**Interviewer:** The target is the cytochrome c biogenesis heme-transporting ATPase CcmA, from Gammaproteobacteria: MRLDVVGLHCTRGYRSLFSELAFTLEAGQLLLVEGHNGSGKTTLLKTLAGLREPDAGQVLWEQQQPIVWLGHSNGIKDDLTALENLQMMQVMAGADSLLRRDAKSCISTLERMGLAGNGHRFPRHFSAGMKRRLALCRLLLSSACLWILDEPQAALDKAGIQLFEALLAEHLAQGGSAIMTSHHHVGLQGSHIQRLLLAA

The starting binder is a nanobody, numbered sequentially along its chain: EVQLVESGGGLVQAGGSLRLSCAASGFTYPPNLMTWYRQAPGKEREWVAAIVGRRFTLYADSVKGRFTISRDNSKNTVYLQMNSLKPEDTAVYYCNVVVVDLSGRADEYWGQGTQVTVSS

Modelled complex:
Amino acid sequence: MRLDVVGLHCTRGYRSLFSELAFTLEAGQLLLVEGHNGSGKTTLLKTLAGLREPDAGQVLWEQQQPIVWLGHSNGIKDDLTALENLQMMQVMAGADSLLRRDAKSCISTLERMGLAGNGHRFPRHFSAGMKRRLALCRLLLSSACLWILDEPQAALDKAGIQLFEALLAEHLAQGGSAIMTSHHHVGLQGSHIQRLLLAA
Amino acid sequence: EVQLVESGGGLVQAGGSLRLSCAASGFTYPPNLMTWYRQAPGKEREWVAAIVGRRFTLYADSVKGRFTISRDNSKNTVYLQMNSLKPEDTAVYYCNVVVVDLSGRADEYWGQGTQVTVSS
Repeated sequence: MRLDVVGLHCTRGYRSLFSELAFTLEAGQLLLVEGHNGSGKTTLLKTLAGLREPDAGQVLWEQQQPIVWLGHSNGIKDDLTALENLQMMQVMAGADSLLRRDAKSCISTLERMGLAGNGHRFPRHFSAGMKRRLALCRLLLSSACLWILDEPQAALDKAGIQLFEALLAEHLAQGGSAIMTSHHHVGLQGSHIQRLLLAA
Repeated sequence: EVQLVESGGGLVQAGGSLRLSCAASGFTYPPNLMTWYRQAPGKEREWVAAIVGRRFTLYADSVKGRFTISRDNSKNTVYLQMNSLKPEDTAVYYCNVVVVDLSGRADEYWGQGTQVTVSS
């Protein structure tokens, strides 16, 4: 897996958010996008995820790869139970028959994310932290090699942050890659972390 | 005893229609996820359409606008209405059902499959 970004330019109205942005991301690497609010972090991540076209430049893939996206919004259906939300995520990730009775089942995923016993509940009754944990379950239900995550730790308590960091470390160790923003210190060790500072 | 009974497959000309049915019986609780999959000769099985809970539907891009999944509100029966059929829709179609019990444990069941053949 290799992603090359060449001469990337994005504007908001008449104001440039960033221009001539270039970097390479390889397997096993984390790109940590830094900058003040309003510097264009979310716009960059959306552009890289294919949710927005850049004003100039190119995002080049060595091979077309599936991506998992998690933005500020959790992407959770309040009128589906927690378990039904995971089932939706599995279908959209292209899984067949993977709802088997092993550690990778939807129930096992809820347990791993600290939501044991909540499968039949509706997310409108969850705390913000519980909703964010539910949204993060998509990382475990997808085989995508690239994660693009906009402040994935938002609303998580200390235990939830530690859980997310463990998931990220596992993903990177298996040759996966990630691009993320964070207002929190990222407590990873021994990983290849590339930092990209966006200036206002 | 849990039973999945699929029906409605057959031979049809391109541009035609078929309606598949999957009747699910023997469950203590209504199925939470009912999905149609298909597998063409020499290809991997792929999902086609799903209904989550009572009414939330999802479709693969290759069938969007042509196929409609639905379920009978009074029964554990799921349907796949297949319109504007193309030769590339030729496959064995499988019904998949997931049921969740009171403890939250999910069980998965598969039908035996029904052949759909679309001639040009």

**Designer:** All structures and binding effects here are computed predictions, not measurements.

**Interviewer:** How would L33M change the binder's engagement with the target?

**Designer:** It is predicted to weaken engagement greatly. Leu33, in the binder's CDR1 loop, rests against Gln87 and Val91 on a target helix. With methionine, no reliable bound arrangement emerges. The compact, branched leucine may fit this spot better than a flexible chain. The starting sequence remains the working design.

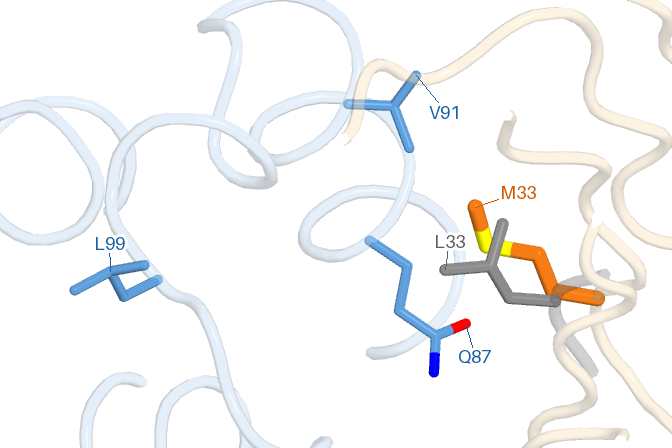
L33M near target Gln87, Val91 and Leu99, with the old side chain gray, the new one orange and target residues blue. In every panel, a dashed line is a polar contact in that particular model; some don't hold up in repeat predictions, and the text doesn't count them.

**Interviewer:** Do T35Q and G104W together strengthen binding?

**Designer:** Yes, predicted binding strengthens. In CDR3, Gly104 only grazes target Ile107, whereas tryptophan lies against Ile107, Gly117, Gly119 and His120. Those glycines plausibly leave room for a broad ring against the backbone. In CDR1, Thr35 has no steady contact, and glutamine just reaches target Val91. Meanwhile, binder Leu33 loses target Gln87, and binder Leu58 loses target Met88. Neither substitution can be credited alone, and both enter the working design.

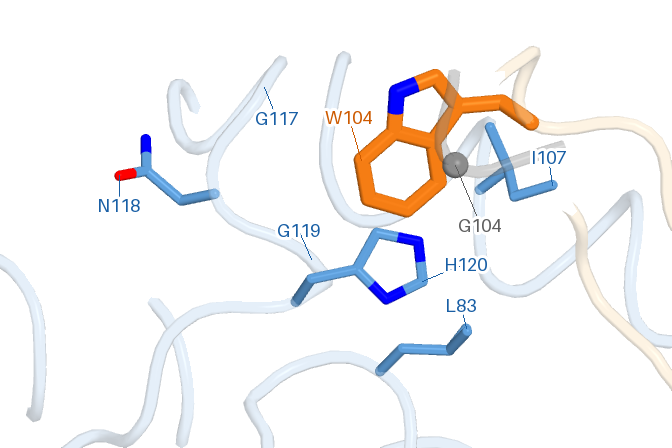
G104W beside target Ile107, Gly117, Gly119 and His120.

**Interviewer:** Does V52P with D101G leave binding intact?

**Designer:** No, it severely impairs modelled binding. Val52 in CDR2 sits against target Leu80 and Glu84, while Asp101 in CDR3 brushes target His120. The mutant cannot be placed with confidence. Proline restricts the backbone and glycine loosens it, so either could disturb a binding loop.

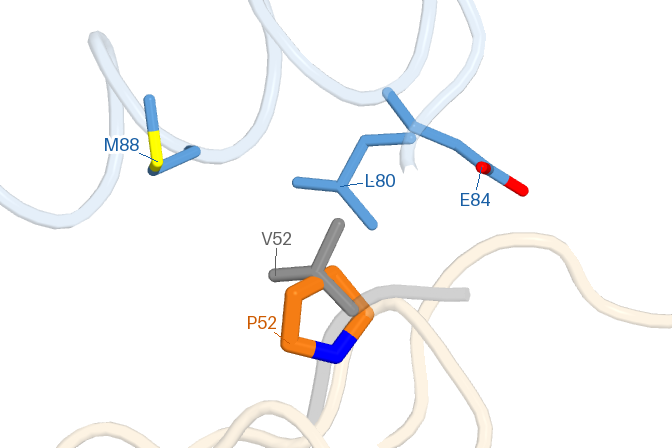
V52P laid onto the working design's pose, near target Leu80, Glu84 and Met88.

**Interviewer:** Is F56D likely to hurt the interaction?

**Designer:** Yes, it is expected to hurt badly. Phe56 in CDR2 lies against target Lys77, Leu80 and Met88, and aspartate gives no convincing complex. Despite the lysine's charge, this patch offers largely nonpolar surface, which a short, charged side chain probably cannot cover as the ring does.

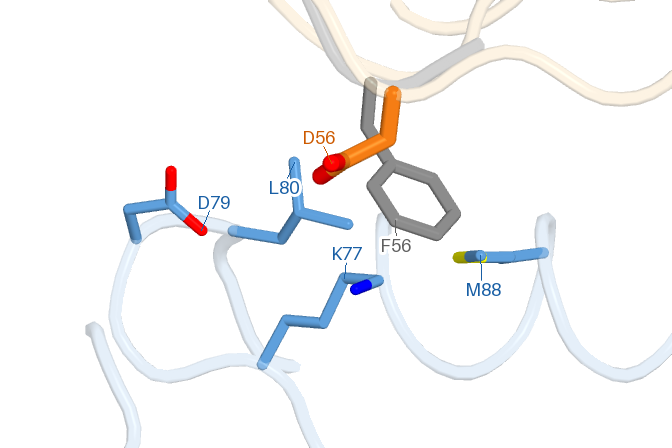
F56D among target Lys77, Asp79, Leu80 and Met88.

**Interviewer:** If we make F56Q and A106S, do we lose affinity?

**Designer:** Yes, predicted affinity falls. Gln56 keeps the ring's target partners, and Ser106 in CDR3 meets target Ala103 just as alanine does. Binder Val52 and Leu58 gain target Met88, while Trp104 loses target Gly117. These contacts don't clearly explain the decline, though both substitutions put polar groups against nonpolar surface.

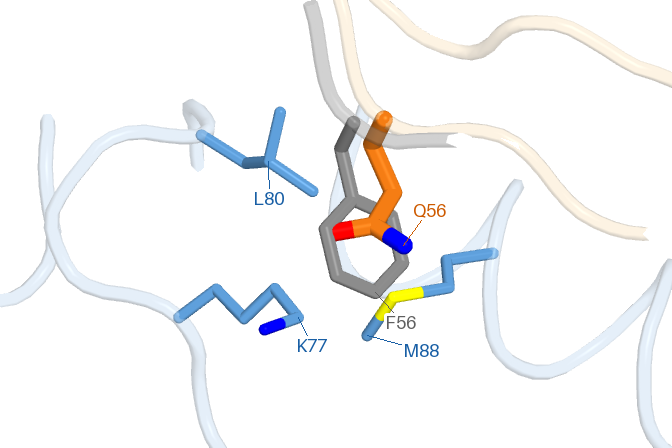
F56Q beside target Lys77, Leu80 and Met88.

**Interviewer:** How would F56I change engagement?

**Designer:** It weakens computed engagement sharply. Phenylalanine's packing against target Lys77, Leu80 and Met88 gives way to an uncertain placement of the binder. Isoleucine is also hydrophobic, so that property alone seems insufficient here.

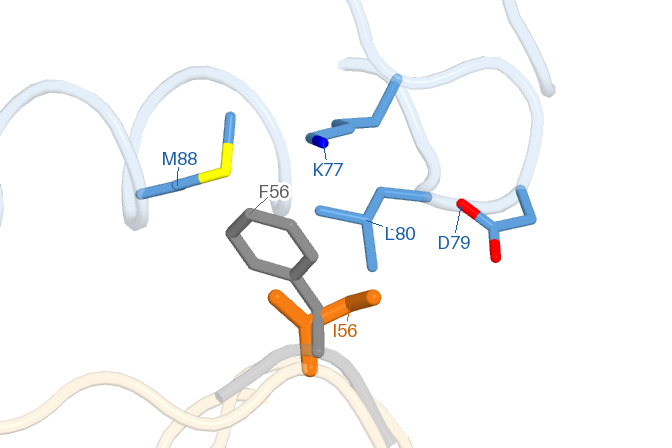
F56I with target Lys77, Asp79, Leu80 and Met88.

**Interviewer:** Does F56L strengthen binding?

**Designer:** No, predicted binding gets much weaker. Leucine branches farther from the backbone than isoleucine, yet it too yields no dependable complex. I infer that spanning target Lys77, Leu80 and Met88 calls for the reach and flat face of a ring. Phe56 stays.

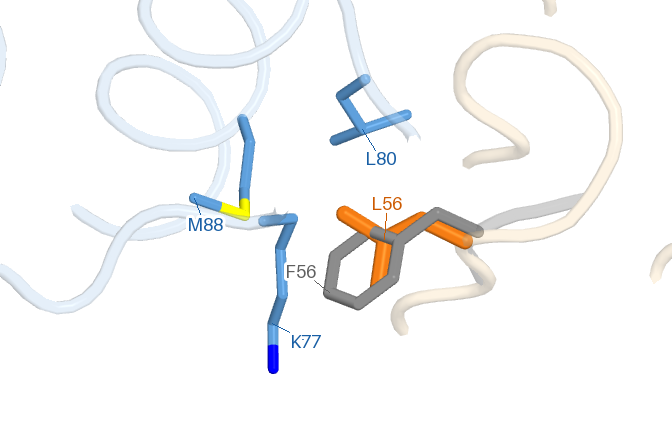
F56L overlaid on the working design's pose, with target Lys77, Leu80 and Met88.

**Interviewer:** Do G53Q and D101S leave binding intact?

**Designer:** No, they are predicted to impair it heavily. Gly53 in CDR2 only skims target Leu80 and Glu84, and Asp101 skims target His120, yet the mutant has no settled position on the target. Such light contacts don't explain the loss. Either residue might help shape its loop.

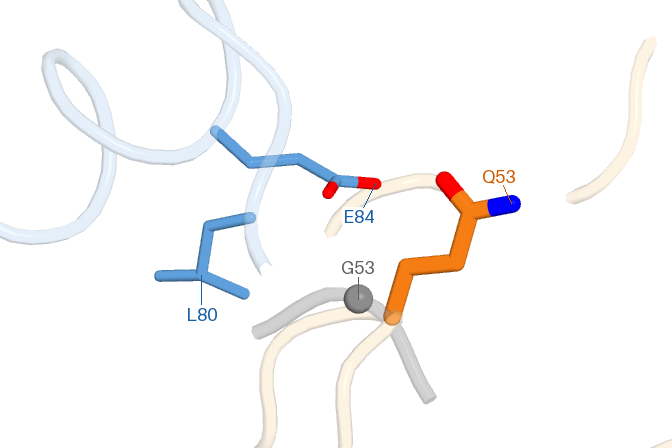
G53Q laid onto the working design's pose, beside target Leu80 and Glu84.

**Interviewer:** Is A50Y with A106G likely to hurt the interaction?

**Designer:** Yes, the modelled interaction suffers greatly. Ala50 in CDR2 lightly touches target Val91, and Ala106 rests on target Ala103. No credible complex appears for the mutant. Tyrosine may crowd the target helix, while glycine removes a contacting methyl group, but their effects aren't separated.

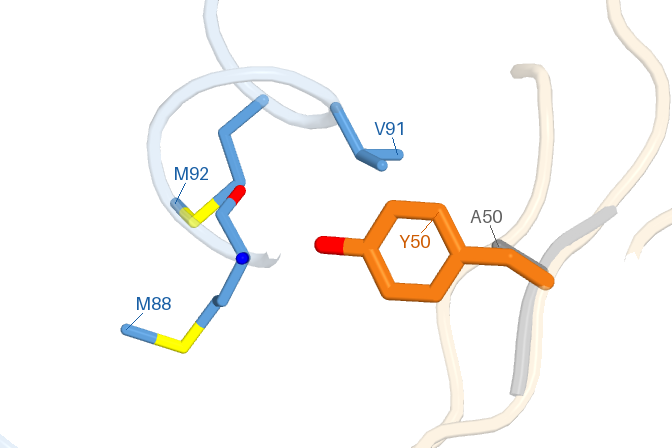
A50Y overlaid on the working design's pose, near target Met88, Val91 and Met92.

**Interviewer:** If we make V52I and L58F, do we lose affinity?

**Designer:** Yes, computed affinity falls steeply. Val52 meets target Leu80 and Glu84, and Leu58, also in CDR2, meets target Val91 and Met92. Both replacements are hydrophobic but larger, and the binder's placement becomes unreliable. This face may have little room for extra bulk.

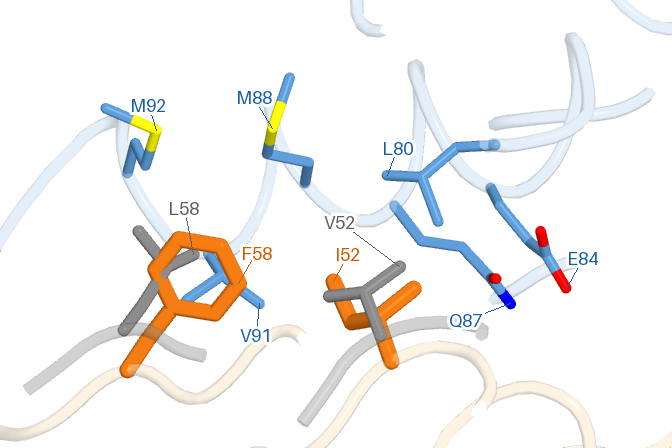
V52I and L58F with target Leu80, Glu84, Met88, Val91 and Met92.

**Interviewer:** How would V52S with L102T change engagement?

**Designer:** Engagement is predicted to be far weaker. Serine gives up the nonpolar bulk that valine sets against target Leu80 and Glu84, while Leu102 in CDR3 has only a glancing contact with target His120 to lose. The mutant has no trustworthy bound structure, and either substitution could be responsible.

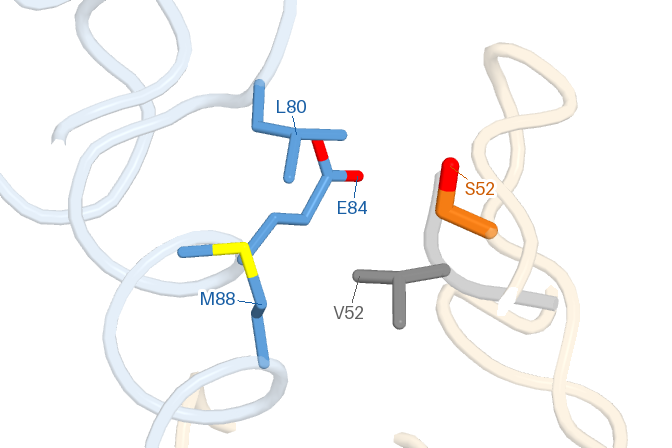
V52S laid onto the working design's pose, near target Leu80, Glu84 and Met88.

**Interviewer:** Does V52S strengthen binding when paired with R55N?

**Designer:** No, modelled binding again gets much weaker. Arg55 in CDR2 only brushes target Asp79, though their opposite charges may attract, and the mutant finds no convincing placement. Both mutants containing Ser52 fare poorly, which casts suspicion on losing valine's packing without isolating it.

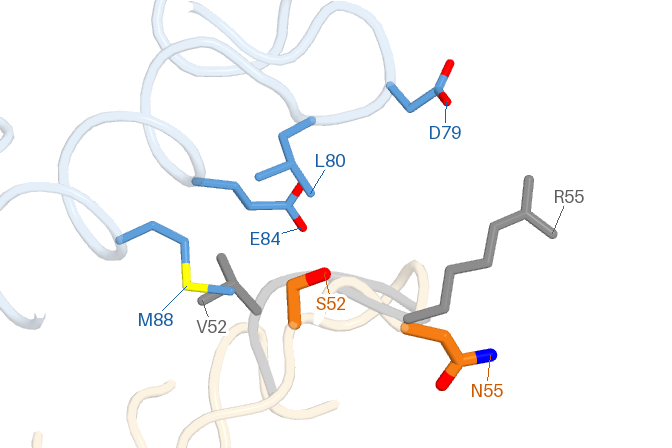
V52S and R55N beside target Asp79, Leu80, Glu84 and Met88.

**Interviewer:** Do L58M and V98D leave binding intact?

**Designer:** No, predicted binding is badly impaired. Leu58 lies against target Val91 and Met92, and Val98 in CDR3 grazes target Gln87 and Ala103. The mutant's contacts are too uncertain to read. Aspartate might bury an unpaired charge, or methionine might fit the helix less snugly.

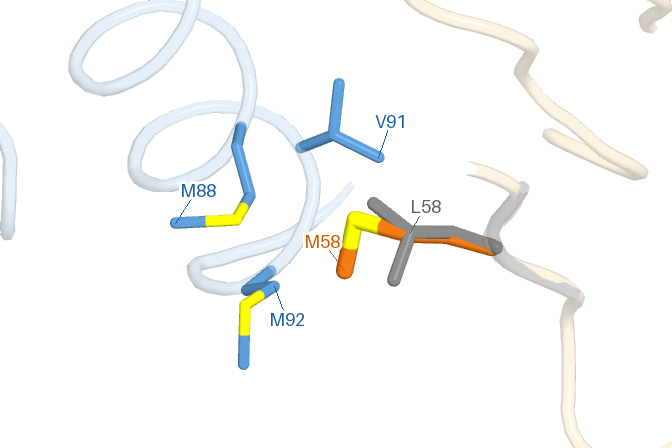
L58M overlaid on the working design's pose, with target Met88, Val91 and Met92.

**Interviewer:** Is L58I with S103R likely to hurt the interaction?

**Designer:** No, it is predicted to help. Ile58 keeps target Val91 and Met92 and also reaches Met88, so its branching may suit the helix. Position 103 in CDR3 makes no steady contact as either serine or arginine, though an indirect contribution remains possible. Both substitutions join the working design.

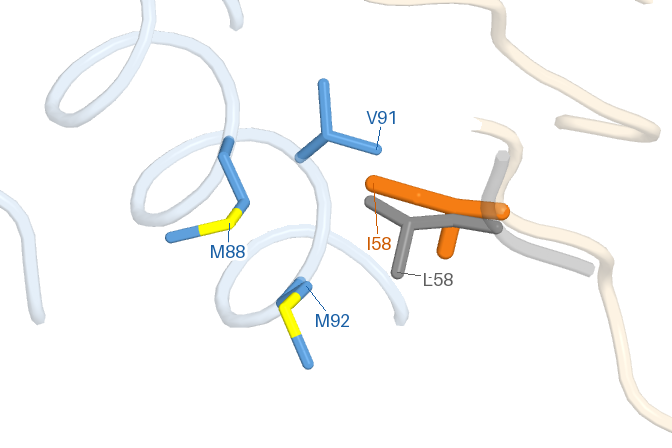
L58I beside target Met88, Val91 and Met92.

**Interviewer:** If we make W104F, do we lose affinity?

**Designer:** No, we gain predicted affinity. Phenylalanine covers the same target residues as tryptophan: Ile107, Gly117, Gly119 and His120. The contacts therefore don't explain the gain, although the smaller ring may settle more easily against this loop. The working design now carries Phe104.

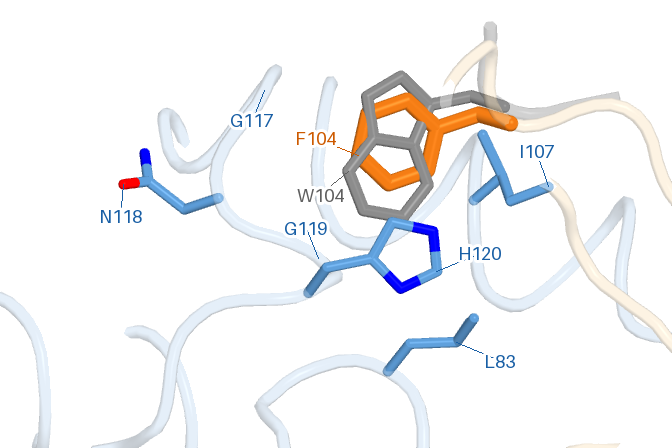
W104F among target Ile107, Gly117, Gly119 and His120.

**Interviewer:** How would L33D with I58L change engagement?

**Designer:** It greatly weakens computed engagement. Leu33 and Ile58 both touch target Val91, with Ile58 also on Met92, and the mutant gives no reliable complex. Earlier working designs accommodate Leu58, so a charge beside Val91 is the likelier cause, though it isn't tested alone.

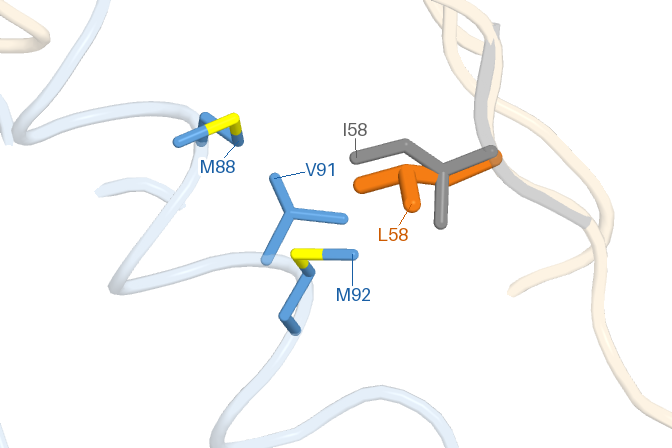
I58L laid onto the working design's pose, near target Met88, Val91 and Met92.

**Interviewer:** Do V52L and V98L strengthen binding?

**Designer:** No, binding is expected to be far weaker. Leu52 trades valine's target partners, Leu80 and Glu84, for Gln87 and Met88. Binder position 98 still only skims target Gln87 and Ala103, now with Arg101 too. Binder Tyr37 gains the target's Leu98, while binder Ala50 loses target Val91. The longer side chains may push the binder into a poorer fit.

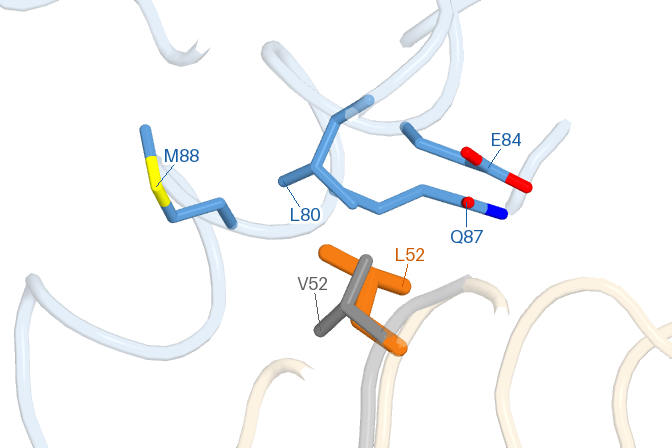
V52L with target Leu80, Glu84, Gln87 and Met88.

**Interviewer:** In the current working design, does F56I leave binding intact?

**Designer:** No, it impairs predicted binding here too. This time there is a readable complex, in which Ile56 keeps target Leu80 but loses Lys77 and Met88, consistent with the ring's reach mattering. Binder Trp47 gains target Arg101, Val52 gains target Met88, and Ala106 loses target Ala103. Phe56 is retained.

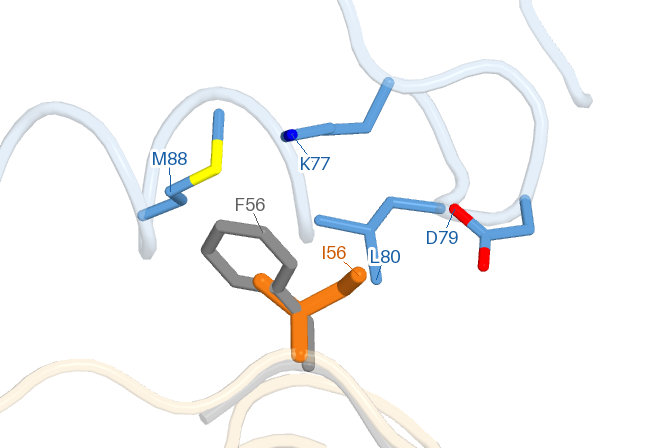
F56I near target Lys77, Asp79, Leu80 and Met88.

**Interviewer:** Which design comes out best overall?

**Designer:** The one carrying T35Q, L58I, S103R and G104F, the last reached by way of tryptophan. It is predicted to bind far better than the start, with a confidently modelled interface: EVQLVESGGGLVQAGGSLRLSCAASGFTYPPNLMQWYRQAPGKEREWVAAIVGRRFTIYADSVKGRFTISRDNSKNTVYLQMNSLKPEDTAVYYCNVVVVDLRFRADEYWGQGTQVTVSS

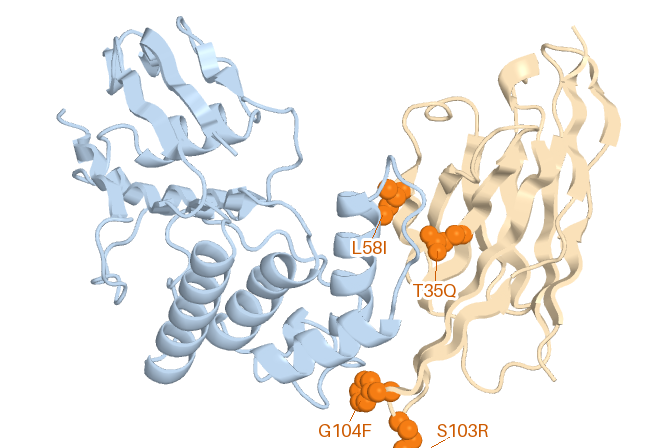
The final complex, with the target pale blue, the binder pale orange and side chains that differ from the start as orange spheres.

**Interviewer:** What does this target want from a binder?

**Designer:** The predictions favor closely fitted nonpolar side chains around target Val91, supplied by binder Leu33, framework Trp47, small Ala50 and branched Ile58, which also meets target Met92. Nearby, they favor a compact valine at 52 against target Leu80 and Glu84, and phenylalanine at 56 across target Lys77, Leu80 and Met88.

In CDR3, they favor an aromatic ring at 104, phenylalanine over tryptophan, against target Ile107 and the glycine-rich loop leading to His120. That histidine also meets binder Tyr29 and Val100 and forms a backbone hydrogen bond with Asp101. Val100 additionally covers target Leu83 and Ile107, Ala106 rests on target Ala103, and Glu108 forms a salt bridge with target Arg100.

The predictions disfavor polar or aliphatic replacements for Phe56, and methionine at 33. With less certainty, because those substitutions come in pairs, they also argue against extra bulk at 50, 52 or 53, serine or proline at 52, aspartate at 33 or 98, and replacing Asp101 or Ala106. On this surface, shape appears to matter as much as hydrophobicity.